Scientist: The target is a Zn-ribbon domain-containing OB-fold protein from Nocardiaceae: MTTFVAPTDLFRVDGDRVYLIASRSSTSDHLVFPAESDQEVVELAPEGLLYTWTSQEFPPPSPPALPDGEFRPFGVGYVEFPEGLLVEGRLTTCNPDELTIDGRMRVVVVPFAGGDTFAFAPVTDSAEGGQ

The starting design is a 94-residue minibinder: GLLFLRIEPVKIPAKEAKDYKDAVELFFEQDEDVEFWILPIENKAKDPDTEKAFLVMVRKKGGEDYAYALVIVRYDKDEDEYEIIGDSQHEYYN

Modelled complex:
């Protein structure tokens, strides 16, 4: 069964960290994202591990057609959070040299559709580079 | 704003679905309120022997908005069935 939802609260920003807002079902004890009303709120860690990903490099070959001349390649993937939840999101890059299965991914805020949404960015550990 | 497509996990016996892609097709075909297109893409998978992912464009019939859903399908050889997992998607606005 599929359902379209329009959530009001996807993430919370605290300094340079972004926390996705999930919820826990009292019936199944499973987490869901986006959060459902009437469930206990559970904020996810600001990082997880890349579980799977792909990129759409071309406009779809059949209906529905995207707006002419407006297609832009994008990356999308699942990140596995320590709390035990897979969350789908756009990737800030679709360069395979920058993306590694089980690589660290952090949550970031990006502009989308006239507002802000979340995305996943590969973690570059600059502290190991001499800081 | 943004719309998300929520997919409840579902199990599909292998006698009903011939392969991973067919399982995705059967899942979406059951919902008469949506149109869907499984995009020809190659995914990168953590466990490619038992899991595949498919990028699916989904639109509610009568609507104009689309969701891109990365749909993960696992095969359980003990139960001989496919399981569709994953329950959040990006919206793509025109």
């Amino acid at each position: 069964m599929t359902t379209f939802v329009a959530p009001t609260d996807l993430f919370r920003v605290d300094g340079d960290r972004v926390y996705l807002i999930a919820s826990r079902s009292s019936t199944s004890d499973h987490l869901v994202f986006p959060a459902e009303s009437d469930q206990e709120v559970v904020e996810l860690a600001p990082e997880g591990l890349l579980y799977t990903w792909t990129s759409q490099e071309f406009p779809p070959p059949s209906p529905p057609a995207l707006p002419d001349g407006e297609f832009r390649p994008f990356g999308v993937g699942y990140v596995e959070f320590p709390e035990g939840l897979l969350v789908e999101g756009r990737l800030t890059t679709c360069n395979p040299d920058e993306l590694t299965i089980d690589g660290r991914m952090r949550v970031v805020v990006v502009p989308f559709a006239g507002g802000d949404t979340f995305a996943f960015a590969p973690v570059t550990d600059s502290a190991e580079g001499g800081q | 704003g943004l719309l998300f497509l929520r997919i409840e996990p579902v199990k599909i016996p292998a006698k009903e679905a011939k392969d991973y892609k067919d399982a995705v097709e059967l899942f979406f075909e059951q919902d008469e309120d949506v149109e869907f297109w499984i995009l020809p893409i190659e995914n990168k998978a953590k466990d490619p022997d038992t899991e595949k992912a498919f990028l699916v464009m989904v639109r509610k019939k009568g609507g104009e908005d689309y969701a891109y859903a990365l749909v993960i399908v696992r095969y359980d050889k003990d139960e001989d069935e496919y399981e569709i997992i994953g329950d959040s998607q990006h919206e793509y606005y025109n």

How does it sit?

Colleague: Its first strand pairs with the target's N-terminal strand, a loop runs along target Tyr51 to Thr54, and its sheet lies against target Val76 to Tyr78. All structures and outcomes here are computed predictions, not measurements.

Scientist: Binder loop residue Lys46 pairs backbones with target Tyr51 and forms salt bridges to Glu80 and Asp102. Does K46R undermine that?

Colleague: No, predicted binding keeps pace. Arginine retains these bonds, so either positive side chain seems to serve. The start remains the working design.

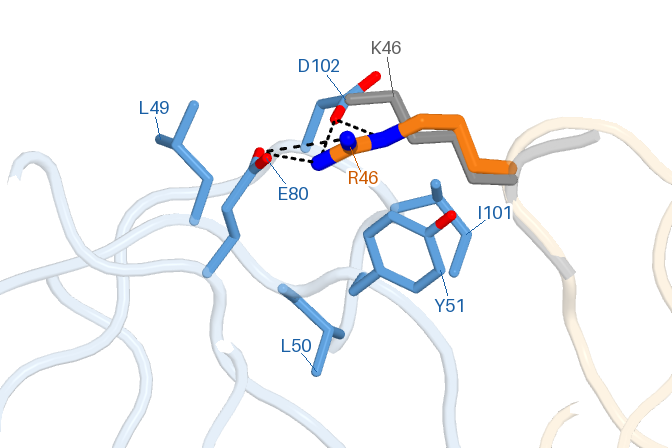
K46R near target Tyr51, Glu80 and Asp102, with the old side chain gray, the new one orange and target residues blue. Dashes in these pictures mark polar contacts in a single prediction; a bond that most other predictions lack is treated as absent in the text.

Scientist: In the binder, helix residue Phe28 touches target Thr2, loop residue Glu42 has a backbone hydrogen bond with target Thr54, and strand residue Leu70 rests against target Val76, Gly77, Tyr78 and Glu88. Is F28Y/E42Y/L70V worth pursuing?

Colleague: No, it is predicted to bind worse. Both tyrosines only graze the target, and Val70 keeps its backbone bonds but loses packing against target Gly77 and Glu88. Any of these losses could contribute.

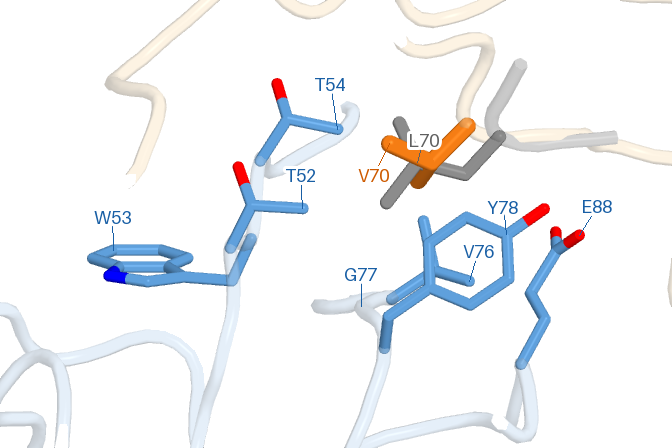
L70V beside target Val76, Gly77, Tyr78 and Glu88.

Scientist: In the binder's loops, Leu3 touches target Ala6, Leu39 grazes Gln56, and Glu42 bonds to Thr54. What is the expected effect of L3F/L39S/E42H?

Colleague: Essentially none, so the working design stays. Phe3 moves to target Phe4 and Ser39 hydrogen-bonds to target Gln56, while His42 loses the Thr54 bond. Gains and losses may cancel.

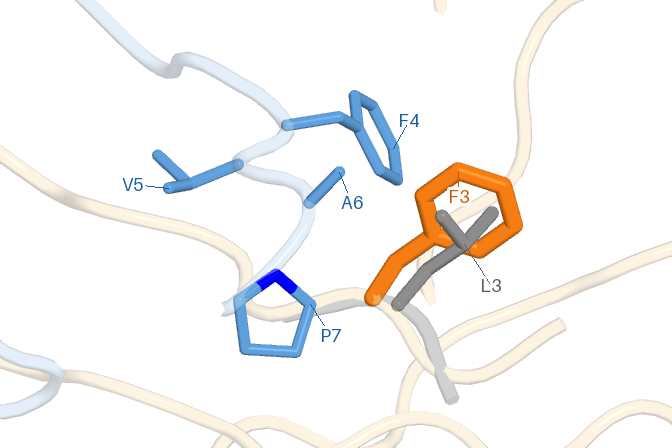
L3F beside target Phe4 through Pro7.

Scientist: Binder loop residue Asp87 skims target Val32 and Phe33. D87W: keep or toss?

Colleague: Toss; predicted binding worsens. Trp87 gains a backbone hydrogen bond with target Tyr78, but the binder shifts and its Phe4 unpairs from target Val5. The bulky ring may not fit the original arrangement.

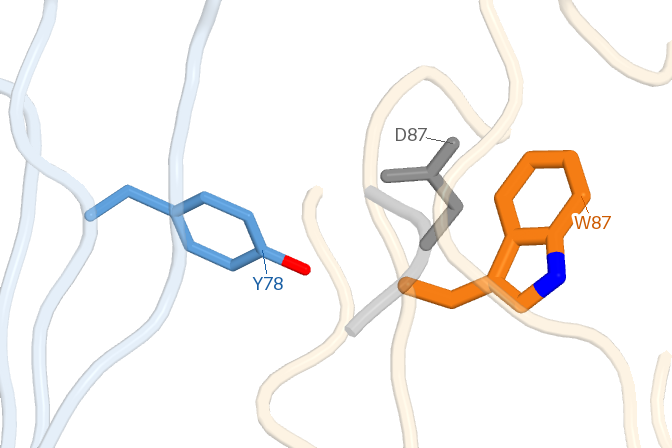
D87W near target Tyr78, with the old binder overlaid on the new pose.

Scientist: Binder Arg6 pairs with target Thr3, bonds to Pro34's backbone and forms a salt bridge with Glu36. Binder Tyr68, in the sheet, touches target Phe74, and loop residue Gly86 grazes target Tyr78. Does R6W/Y68N/G86I undermine the working design?

Colleague: Yes, modelled binding falls. The binder shifts, Trp6 has no stable partner, and Asn68 and Ile86 hardly reach the target. Losing arginine's polar bonds is a plausible cause, though not an isolated one.

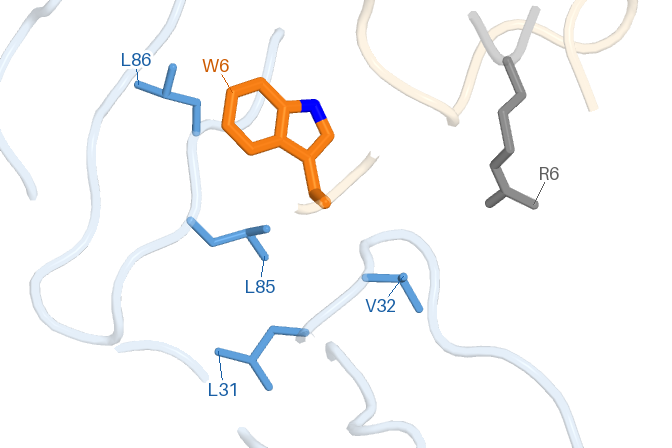
R6W near target Leu31, Val32, Leu85 and Leu86, with the old binder overlaid on the new pose.

Scientist: Binder Leu39 grazes target Gln56, while sheet residues Met57 and Lys60 touch target Pro60 and Phe4, respectively. Is L39K/M57K/K60R worth pursuing?

Colleague: No, predicted binding is far worse. This mutant cannot be placed reliably, so its contacts are unknown. Added positive charge near a proline-rich target loop may be unfavorable.

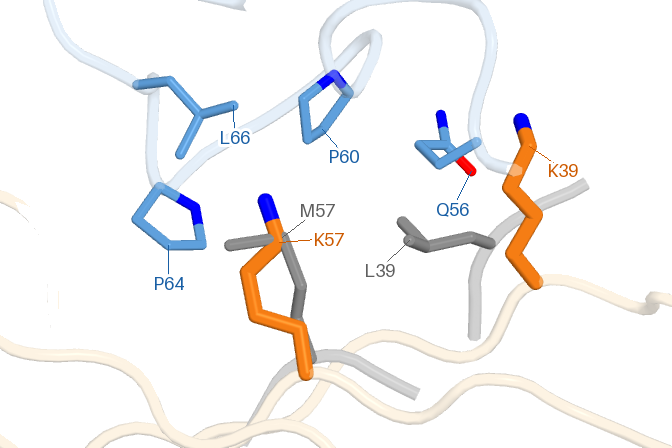
M57K and L39K near target Gln56 and Pro60, with the mutant overlaid on the earlier pose.

Scientist: Binder Leu70 lies against target Val76 to Tyr78 and Glu88. What should I expect from L70D?

Colleague: Greatly diminished binding is expected, and no dependable arrangement emerges. Aspartate probably buries a charge against a largely nonpolar patch, close to the target's negative Glu88.

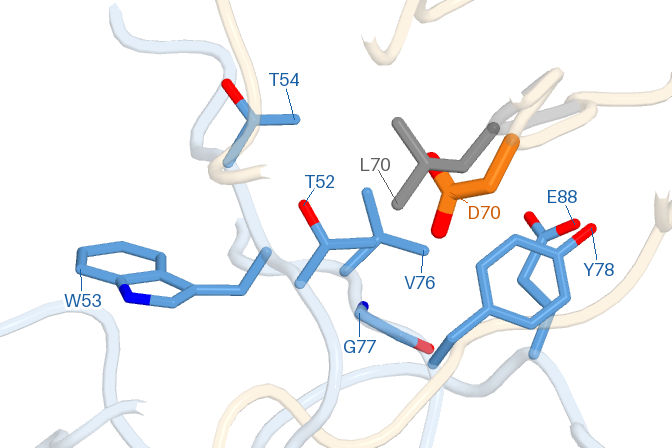
L70D near target Val76, Tyr78 and Glu88, with the mutant overlaid on the earlier pose.

Scientist: Binder strand residue Trp37 only brushes target Ser62. W37E: keep or toss?

Colleague: Keep; predicted binding improves, making this the working design. Glu37 merely brushes target Pro61 and Ser62. Binder Lys44 gains contact with target Ile101, but does so in unimproved mutants too, so the contacts don't explain the gain.

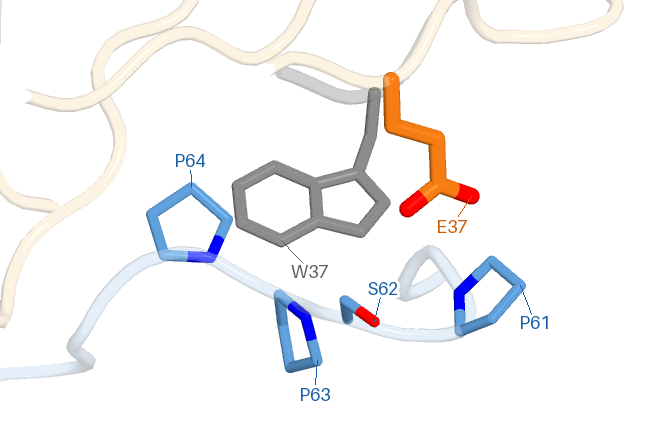
W37E beside target Pro61 through Pro64.

Scientist: Binder Arg6 bonds to target Thr3, Pro34 and Glu36, Glu37 skims target Pro61 and Ser62, and Tyr68 touches target Pro64 and Phe74. Does R6T/E37K/Y68F undermine that fit?

Colleague: Yes, severely, in the prediction. The binder shifts and Thr6 holds nothing steadily, while Lys37 still skims its loop and Phe68 retains target Phe74. Arginine's loss is again suspect, though the charge reversal could contribute.

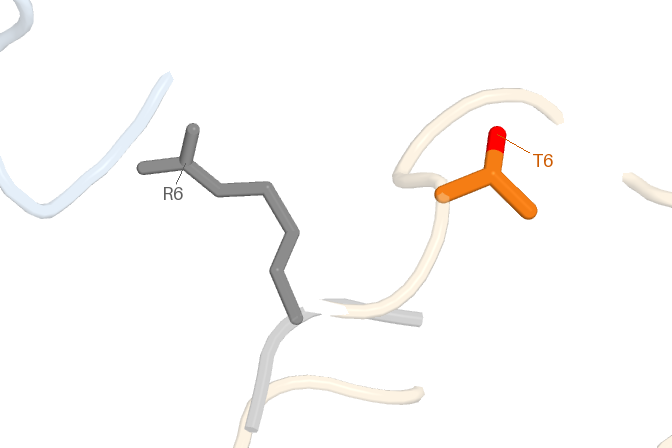
R6T, with the old binder overlaid on the new pose and no target residue near enough to draw.

Scientist: Binder Ile7, in the first strand, grazes target Met1 and Thr2, and loop residue Asp65 touches target Ala65. Is I7T/D65R worth pursuing?

Colleague: No, computed binding is worse. The binder moves, Thr7 meets target His30, Arg65 brushes target Pro67, and pairing with target Val5 breaks. Isoleucine may help position the strand, but the replacements aren't separated.

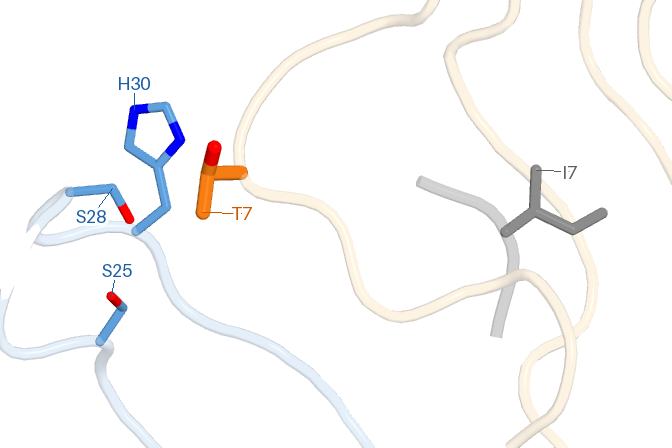
I7T near target Ser25, Ser28 and His30, with the old binder overlaid on the new pose.

Scientist: Binder Tyr68 touches target Pro64 and Phe74, and Ile72, on the same strand, meets target Tyr51, Thr52 and Tyr78. What is the expected effect of Y68R/I72A?

Colleague: Binding is expected to drop sharply, with no trustworthy placement. Alanine probably leaves a gap against the target's tyrosines, and arginine may suit the nonpolar rings poorly.

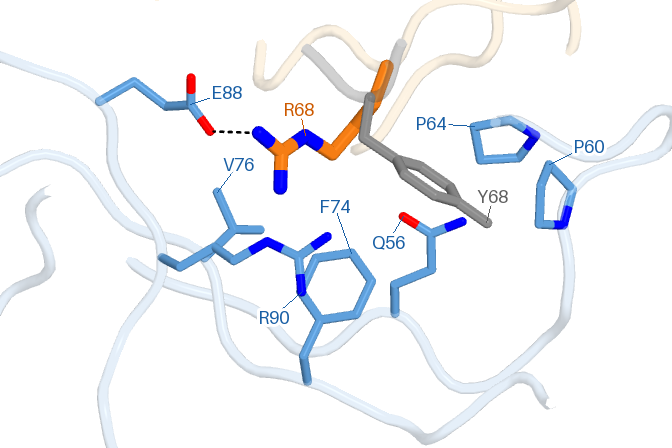
Y68R with target Pro60, Pro64 and Phe74.

Scientist: Binder Phe4 pairs with target Val5 and nestles among Pro7, Leu10, Pro34 and Phe118. Binder Leu5 touches target Thr2 and Phe4, and loop residue Ile41 meets target Thr54. F4K/L5S/I41S: keep or toss?

Colleague: Toss; modelled binding worsens. The binder shifts, Lys4 and Ser41 lack lasting contacts, and Ser5 only skims a different patch. Polar side chains likely give up the hydrophobic packing that seats these segments.

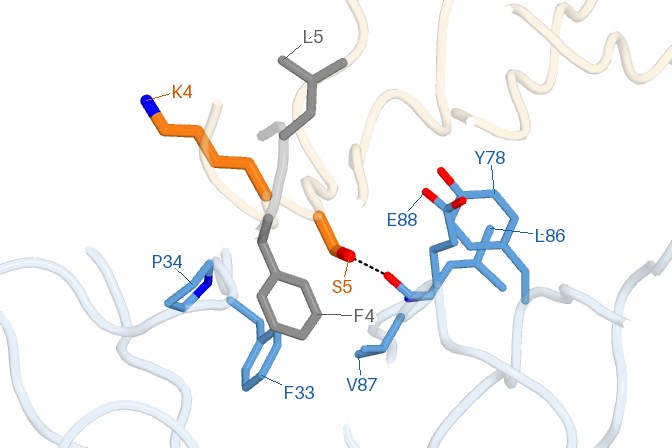
F4K and L5S near target Phe33, Pro34 and Leu86, with the old binder overlaid on the new pose.

Scientist: Binder loop residues Asp47 and Glu64 have no consistent target partners. Does D47N/E64G undermine the working design?

Colleague: No, it improves predicted binding and becomes the working design. Asn47 hydrogen-bonds to target Tyr51, and binder Lys46 recovers the backbone pairing it has there in the starting design. A better-seated loop may be responsible, though Gly64, still without a partner, could act indirectly.

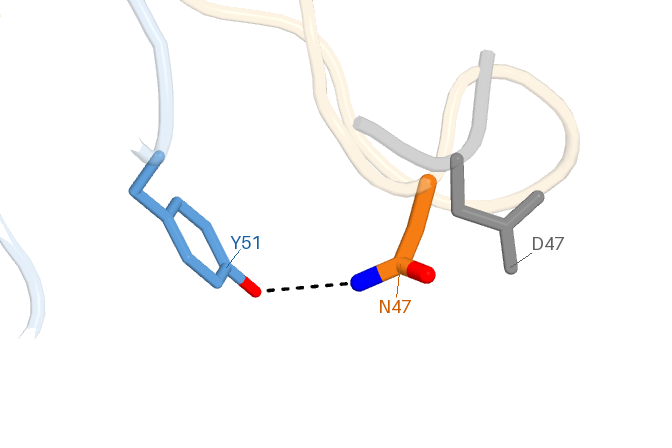
D47N beside target Tyr51.

Scientist: Binder Arg6 still holds target Thr3, Pro34 and Glu36, and loop residue Tyr92 leans on target Arg90. Is R6N/Y92F worth pursuing?

Colleague: No, it is predicted to bind far worse. Neither new residue keeps a stable contact, and the binder shifts. Short, neutral asparagine cannot replace the salt bridge, which probably matters, though tyrosine's hydroxyl might too.

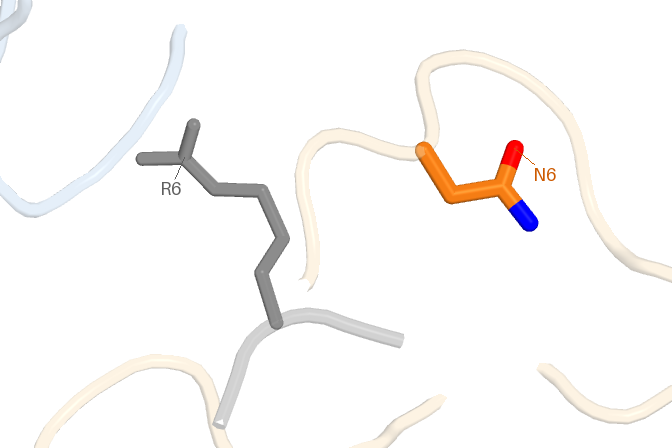
R6N, with the old binder overlaid on the new pose and no target residue within drawing range.

Scientist: Binder Ile7 grazes target Met1 and Thr2, strand residue His90 touches target Glu88 and Gly89, and loop residue Tyr93 meets target Phe112. What should I expect from I7T/H90Q/Y93R?

Colleague: Diminished binding is expected. The binder shifts, Thr7 has no regular partner, and Gln90 and Arg93 meet target Pro34 and Phe4, respectively. Both I7T mutants lose pairing with target Val5, which suggests a shared cause without proving it.

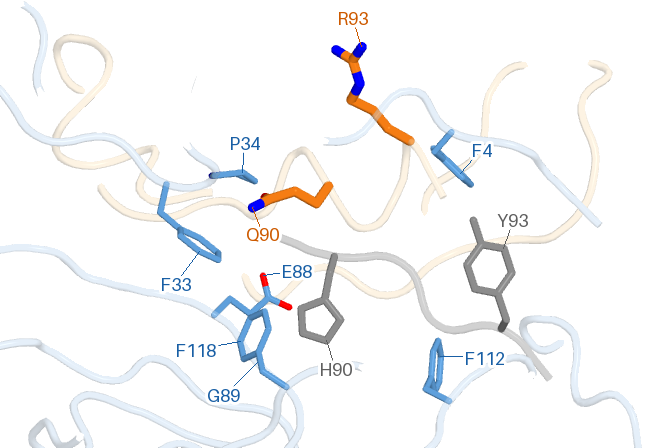
H90Q and Y93R with target Phe4, Pro34, Glu88 and Phe112.

Scientist: In the binder's loop, Asn43 hydrogen-bonds to target Thr52, and Ala45 skims target Tyr51, Thr52 and Ile101. Binder Tyr68 now touches target Pro60, Pro64 and Phe74. N43P/A45V/Y68F: keep or toss?

Colleague: Keep; predicted binding improves, and all three carry forward. Pro43 rests on target Thr54, Phe68 meets target Gln56 and Pro60, and Val45 remains peripheral. The loop loses hydrogen bonds to target Thr52 and Thr54, so proline's stiffness or new packing may compensate, but no single replacement can be credited.

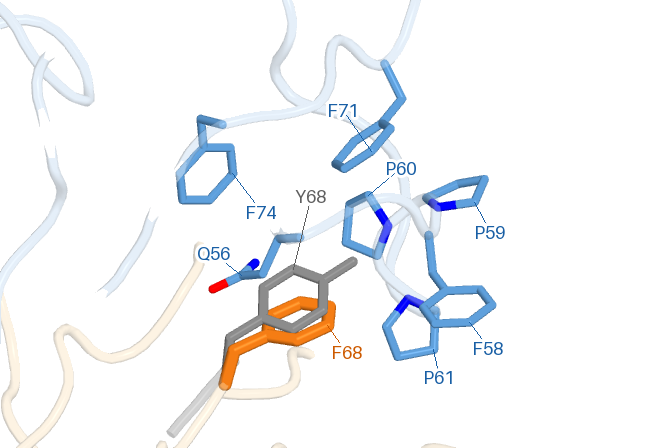
Y68F among target Gln56, Pro60 and Phe74.

Scientist: Which design is best overall?

Colleague: The one carrying W37E/N43P/A45V/D47N/E64G/Y68F, with a confidently modelled interface and far better predicted binding than the start: GLLFLRIEPVKIPAKEAKDYKDAVELFFEQDEDVEFEILPIEPKVKNPDTEKAFLVMVRKKGGGDYAFALVIVRYDKDEDEYEIIGDSQHEYYN

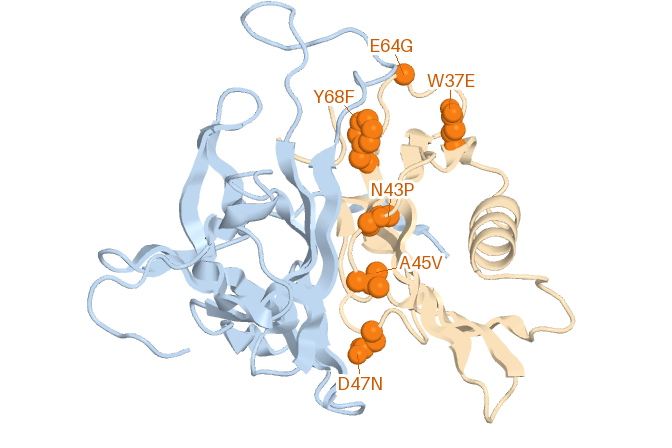
The final complex, with the target pale blue, the binder pale orange and side chains differing from the start as orange spheres.

Scientist: What does this target want from a binder?

Colleague: The predictions favor three anchors. First comes a strand paired with the target's N-terminus, with hydrophobic binder Phe4 and Leu5, and Arg6 reaching target Glu36. Second is a loop along target Tyr51 to Thr54, with lysine or arginine at binder position 46 facing target Glu80 and Asp102. Third is nonpolar bulk at binder Leu70 and Ile72, against the patch around target Tyr78.

They also favor glutamate over tryptophan at binder position 37 and, as groups, Asn47 with Gly64, and Pro43 with Val45 and Phe68. They disfavor aspartate at binder position 70 and tryptophan at 87. With less certainty, because the replacements come combined, they argue against losing binder Arg6, making the first strand's hydrophobic residues polar, shrinking Ile72, or adding positive charge beside the target's proline-rich loop.